Researcher: The target is a DUF3225 domain-containing protein from an unclassified Pantoea.

Target sequence: MIMNDPKTVREITDIVKAYDKALIENDLDAINAFFLNSEEIVRYGPNENLYGAKAIAAFRAARPAGPKPRSVTAIHVIVTGKDHAIAHTEFFTPDSDKCGRQTQCWSRFPDGWKIIGAHVSYIS

Starting binder sequence: SVYRMSDEELEEQNLFMIEGYRRGIVETEQKLPLLQRLAERFDRAGDDSALARATRAAVRESEAWLVQARRSLRLVEANTGAELAAYFAQ

The two are predicted to dock like this:
């Protein structure tokens, strides 16, 4: 099994940057498109557990308050084979004085790379 | 493999954050009076429905978000992306 194929590491790094740009722009359709359209995926947020793509999309659509932009400082990537990767982003949000991190599990599907699991937490 | 965001990339994100806060503040300032009027109508009617409670919560959340967003915007405008990254790394 090949680990950390350089082309694939670059692909994942670029996709993670694109995901974060979609977050900053609050482009809900673009954000949701990164997630596998499956009810088996899970996203653990800082204050919520989201089970399935429908729940993830509904959570983002239901926000009553304005956007919470963040700035990514580092992206840590591990690739196994050519079709699976884990990305960890380290970021800050100006609104909370908190440093955060997000883990995303990526798999390659016929229509592109998709998040199959995610976890967001802050350093307390 | 580690990718560290460059000073240029941090500044680009900083500029995107400024735009996001500015747009969000304008949008919230336009919507909030409408939500407040609706909440006042529910209050006058003695309405304690789920919609009335959600409306009051949305008012509180939007007011709190505006206070924090204005503060955050000042911080991001006053510093480079690299300066903010260093500050939050402490």

Modeller: Every structure and every effect on binding here comes from computation, not experiment.

Researcher: After Trp65Tyr, in the binder's second helix, how well does it bind?

Modeller: About as well as before, by prediction. Both rings lie against the target's Ala65, Gly66 and Pro67. Tyrosine adds contact with target Lys68 and keeps the hydrogen bond to Pro67's backbone, but loses the one to Gly66. The changes may cancel, and the starting design remains the current lead.

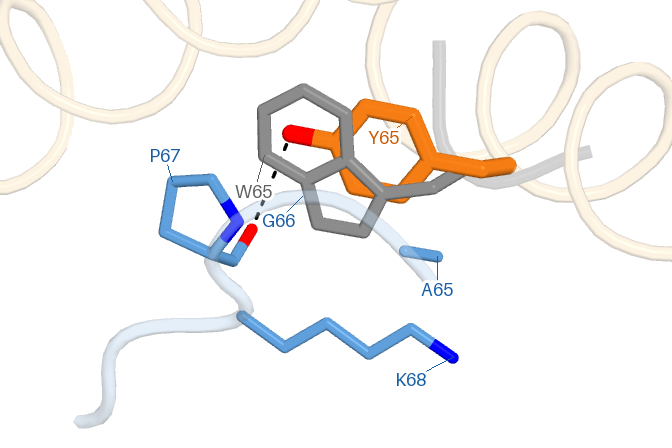
Trp65Tyr beside target Ala65, Gly66, Pro67 and Lys68, with the old side chain gray, the new one orange and target residues blue. Only one of the repeated predictions is pictured each time, with dashes for its possible hydrogen bonds; the text goes by what most predictions agree on, which may be fewer bonds.

Researcher: Briefly, Val76Ser in the same helix, and binding?

Modeller: It is predicted to impair it. Valine rests on target Pro94, which serine only grazes. A small polar group is probably a poor partner for proline's hydrocarbon ring, and new contacts elsewhere don't compensate.

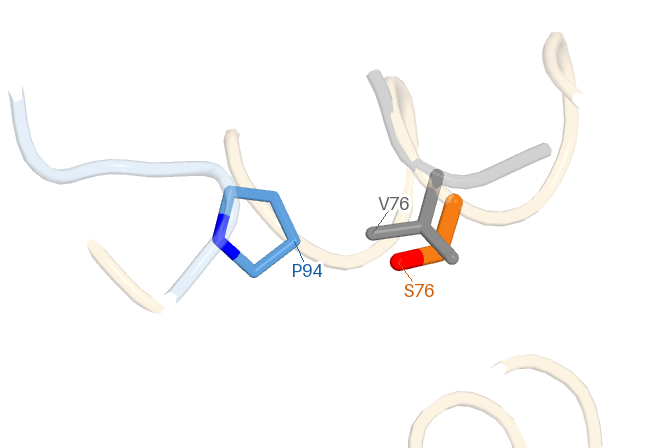
Val76Ser with target Pro94.

Researcher: Does Leu84Ile, in the third helix, raise binding?

Modeller: No, it sharply lowers predicted binding. Leucine sits against target Phe92, whereas isoleucine finds no lasting contact. The binder's Leu10 also leaves target Thr73, and its Trp65 stops packing on target Pro67. The two side chains are isomers, so shape seems to matter here.

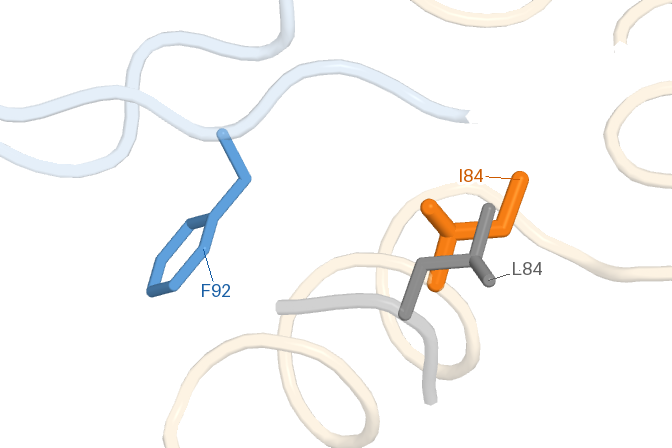
Leu84Ile with target Phe92.

Researcher: True or false: Leu10Tyr, in the first helix, would boost affinity.

Modeller: False; predicted affinity falls steeply. Both residues touch target Thr73, so the contacts don't explain the drop. The larger, more polar side chain may simply fit less well.

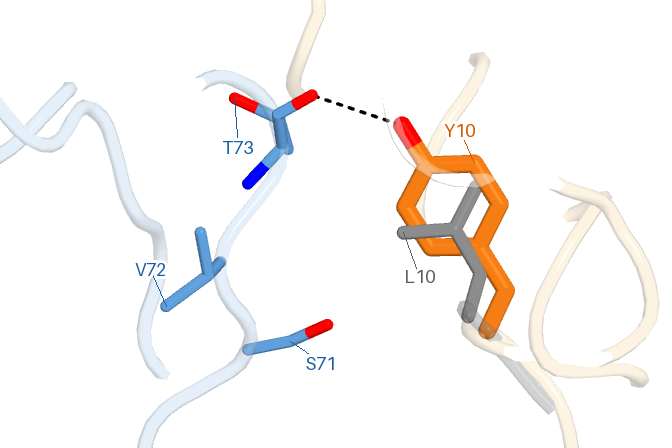
Leu10Tyr with target Ser71, Val72 and Thr73.

Researcher: How does the binder fare after Ser72Ile, in the second helix?

Modeller: It probably binds far less well. Serine touches target Pro94 and hydrogen-bonds to the backbone of target Asp95. Isoleucine has no hydroxyl and merely leans on Asp95. The binder's Trp65 also loses part of its hold on target Gly66 and Pro67, suggesting that the added bulk shifts the helix.

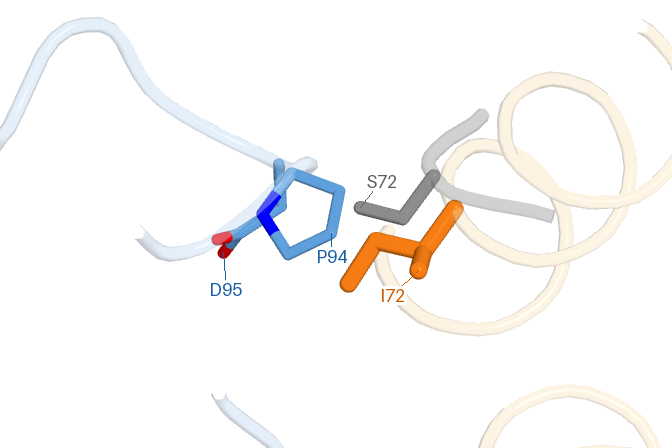
Ser72Ile with target Pro94 and Asp95.

Researcher: What does Met17Leu, in the first helix, do to binding?

Modeller: It impairs it in the model. Methionine reaches the target's Pro69, Arg70, Ser71, Phe92 and Pro94, while leucine keeps only Pro69. A long, flexible chain can apparently follow this surface where a shorter, branched one cannot.

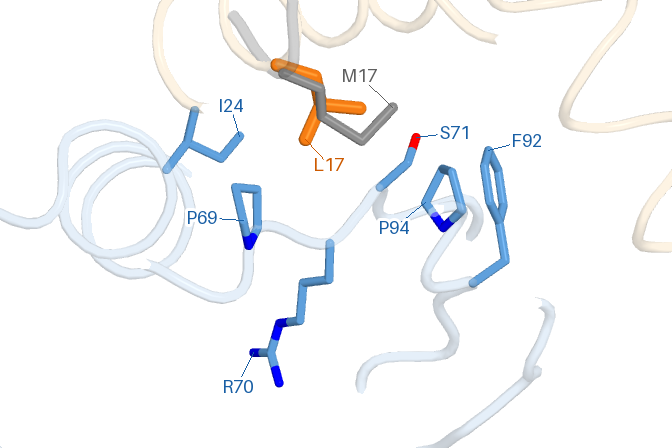
Met17Leu with target Ile24, Pro69, Arg70, Ser71, Phe92 and Pro94.

Researcher: Say whether Leu84Pro raises binding.

Modeller: It doesn't; computed binding drops a long way. The residue trades target Phe92 for target Ser71, and the binder's Gln13 loses its hydrogen bond to that serine. Proline lacks leucine's reach and may also distort the third helix.

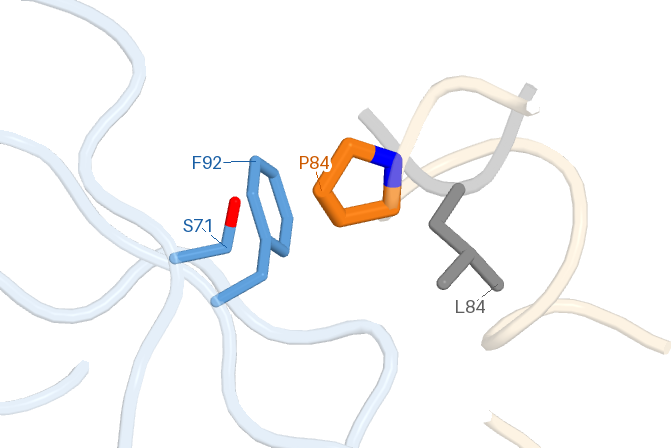
Leu84Pro with target Ser71 and Phe92.

Researcher: True or false: Phe88His, further along that helix, would boost affinity.

Modeller: False; expected affinity is much lower. Phenylalanine covers target Phe92 and Pro94, but histidine holds on to neither. The binder's Leu84 comes off Phe92 too, and its Gln13 loses the bond to target Ser71. This greasy patch seems to need a nonpolar partner.

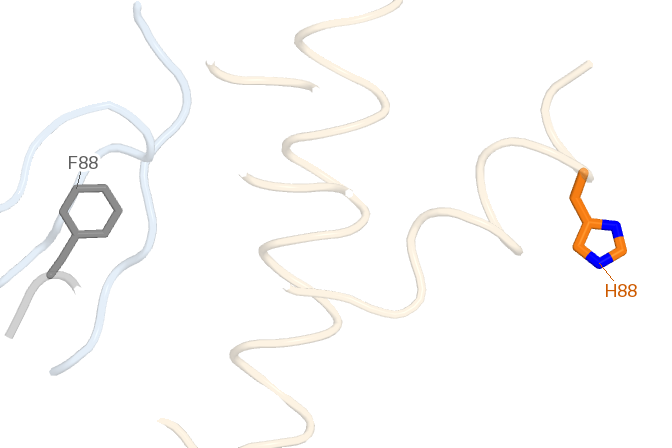
Phe88His, with the old binder superimposed on the new pose.

Researcher: After Arg23Tyr, in the first helix, how well does it bind?

Modeller: Probably less well than the current lead. Neither residue makes steady contact with the target, so the contacts offer no explanation. Losing the positive charge could matter, but that is a guess.

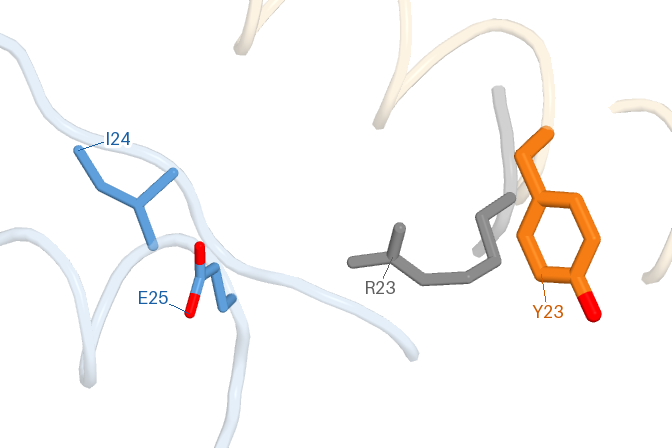
Arg23Tyr with target Ile24 and Glu25.

Researcher: Briefly, Leu84Phe and binding?

Modeller: It is predicted to impair it severely. Phenylalanine keeps target Phe92 and adds Pro94, yet the binder's Gln13 loses its hydrogen bond to target Ser71. With isoleucine and proline also doing poorly, I infer that leucine's particular shape seats this helix. It stays in the current lead.

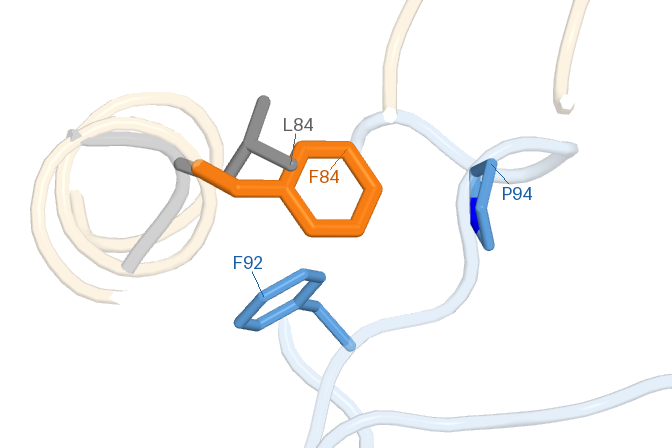
Leu84Phe with target Phe92 and Pro94.

Researcher: Does Ser1Val, in the binder's short strand, raise binding?

Modeller: No, predicted binding is flat. Valine adds contact with target Asn4 and Val9, and the backbone hydrogen bond to target Val77 persists. That bond needs no particular side chain, which may explain the tolerance. Serine stays.

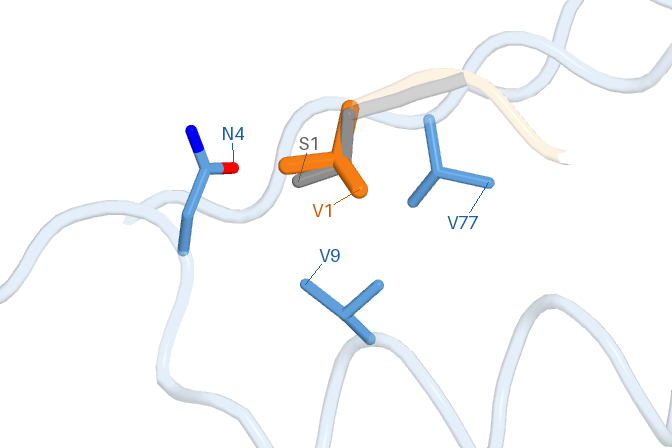
Ser1Val with target Asn4, Val9 and Val77.

Researcher: True or false: Phe16Leu, in the first helix, would boost affinity.

Modeller: True, predicted affinity goes up. Leucine lies against target Lys21 and Ile24, just as phenylalanine does, and the binder's Trp65 gains contact with target Lys68. The contacts say little about why, though a smaller aliphatic group may nestle better against isoleucine and lysine's hydrocarbon stem. This becomes the current lead.

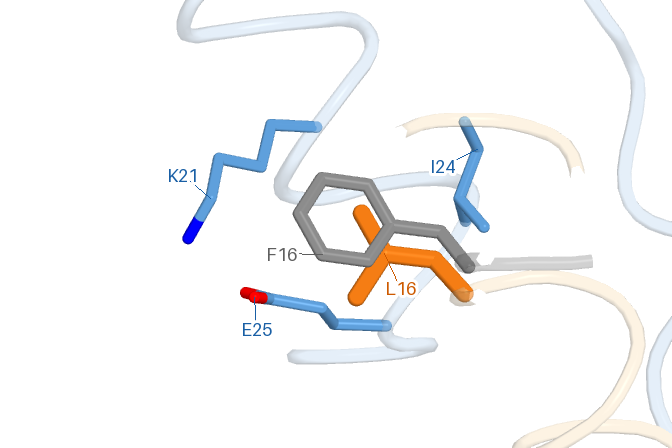
Phe16Leu with target Lys21, Ile24 and Glu25.

Researcher: With Leu16 in place, how well does it bind after Tyr3Trp, in the strand?

Modeller: Probably less well. Tryptophan preserves the packing against target Thr13 and Lys17 and the backbone pairing with target Ile75, but the hydrogen bond to Lys17 disappears. Tyrosine likely earns its place by offering both a ring and a hydroxyl.

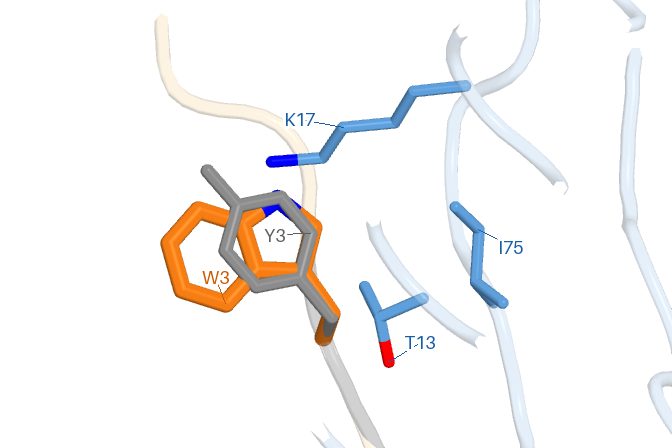
Tyr3Trp with target Thr13, Lys17 and Ile75.

Researcher: What does Ser62Ile, in the second helix, do to binding?

Modeller: It has no clear predicted effect. Serine only brushes target Pro64 and Ala65, while isoleucine settles against them, and the binder's Lys31 gains a hydrogen bond to Pro64's backbone. Extra contact with this loop seems to add little, and the current lead stands.

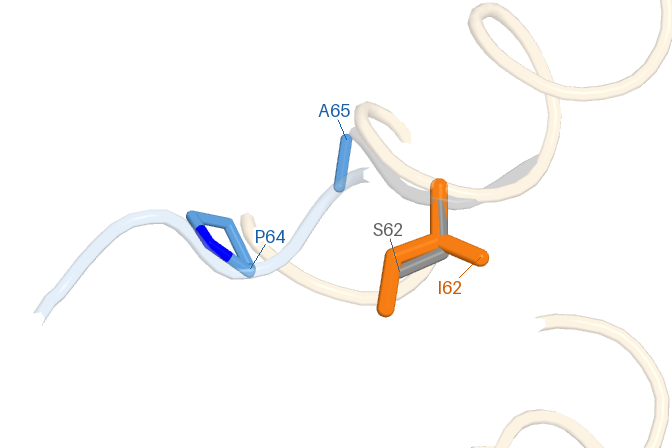
Ser62Ile with target Pro64 and Ala65.

Researcher: Say whether Tyr21Val, in the first helix, raises binding.

Modeller: It doesn't; it lowers modelled binding. Tyrosine spans target Pro69 and Pro94, but valine reaches only Pro69. Nearby binder residues shift too, with Leu16 leaving target Ile24 and Met17 leaving target Ser71 and Pro94. Aromatic rings stack well on prolines, and valine is probably too short to bridge these two.

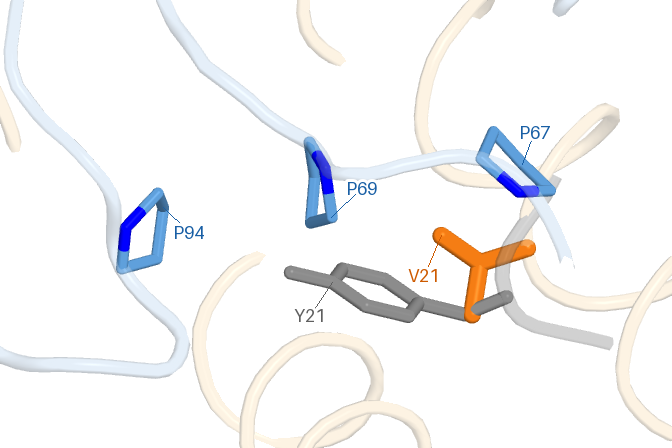
Tyr21Val with target Pro67, Pro69 and Pro94.

Researcher: True or false: Gln13Trp, in the same helix, would boost affinity.

Modeller: False; computed affinity stays about level. Glutamine hydrogen-bonds to target Ser71 and the backbone of target Val72. Tryptophan gives up those bonds but spreads across the target's Lys17, Asp20, Lys21, Ile24, Ser71 and Val72. Broader packing may offset the lost polar contacts. Glutamine stays.

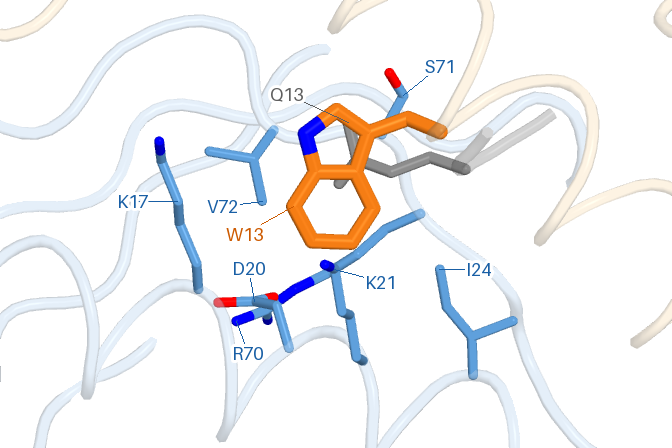
Gln13Trp with target Lys17, Asp20, Lys21, Ile24, Arg70, Ser71 and Val72.

Researcher: After Ala58Leu, in the second helix, how well does it bind?

Modeller: Probably about as well as before. Alanine already touches target Pro64, and leucine finds no additional partner. The extra bulk seems tolerated but unused, so the swap isn't carried forward.

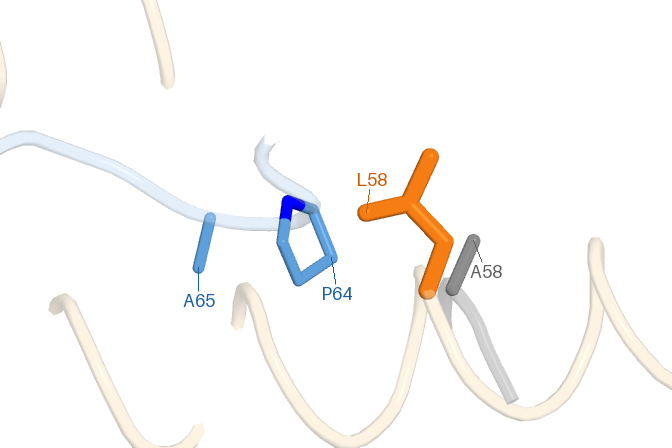
Ala58Leu with target Pro64 and Ala65.

Researcher: Briefly, Leu10Arg and binding?

Modeller: It greatly impairs predicted binding. Arginine loses leucine's contact with target Thr73. The binder's Met5 also comes off target Lys17, and its Gln13 and Met17 stop packing against target Ser71. Taken with the tyrosine round, this suggests that the site prefers a compact, nonpolar side chain.

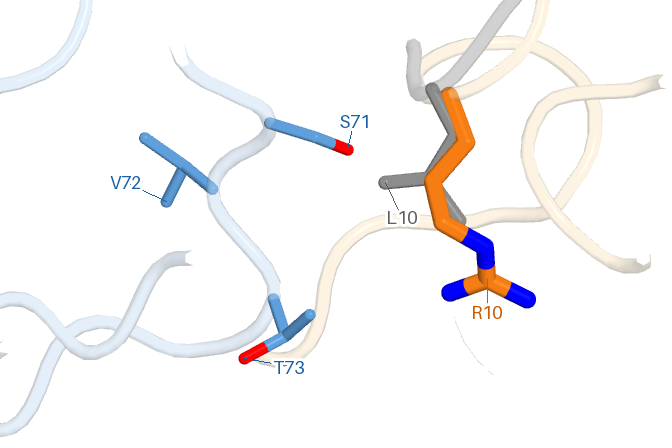
Leu10Arg with target Ser71, Val72 and Thr73.

Researcher: Does Gly20Ser, in the first helix, raise binding?

Modeller: It does, in the prediction. Glycine scarcely meets target Pro67, whereas serine hydrogen-bonds to the backbone of target Ile24. The binder's Met17 now touches Ile24 as well, and its Arg23 bonds to the backbone of target Glu25. The hydroxyl plausibly ties this helix to the target's, and replacing glycine may steady it. This becomes the current lead.

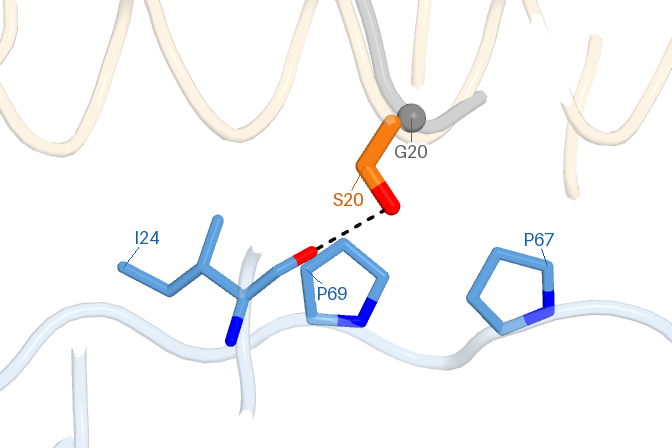
Gly20Ser with target Ile24, Pro67 and Pro69.

Researcher: Which design is best overall?

Modeller: The one carrying Phe16Leu/Gly20Ser. It is predicted to bind far better than the start, with a confidently modelled interface.

Final binder sequence: SVYRMSDEELEEQNLLMIESYRRGIVETEQKLPLLQRLAERFDRAGDDSALARATRAAVRESEAWLVQARRSLRLVEANTGAELAAYFAQ

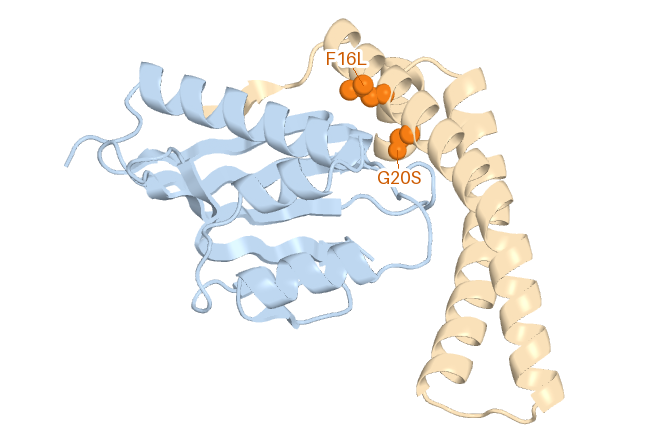
The final complex, with the target pale blue, the binder pale orange and side chains that differ from the start as orange spheres.

Researcher: What does this target want from a binder?

Modeller: The predictions favor a short binder strand and loop whose backbone pairs with target Val77, Ile75 and Thr73. Target Lys17 is met by the binder's Tyr3, preferred over tryptophan, and by a salt bridge from its Glu9, which no swap tests.

Along the binder's first helix, they favor leucine at 10 against target Thr73, leucine at 16 against target Lys21 and Ile24, and a small hydrogen-bonding serine at 20 for Ile24's backbone. Flexible Met17 and aromatic Tyr21 cover target Pro69 and Pro94, and Arg23 is preferred over tyrosine. Around target Phe92 and Pro94, the binder does best with a small Ser72 and nonpolar Val76, Leu84 and Phe88.

The predictions argue against polar replacements at binder positions 10, 76 and 88, shorter side chains at 17 and 21, bulk at 72, and reshaping Leu84. Positions 1, 13, 58, 62 and 65 tolerate the swaps tried, but touching more of the target there brings no clear predicted gain.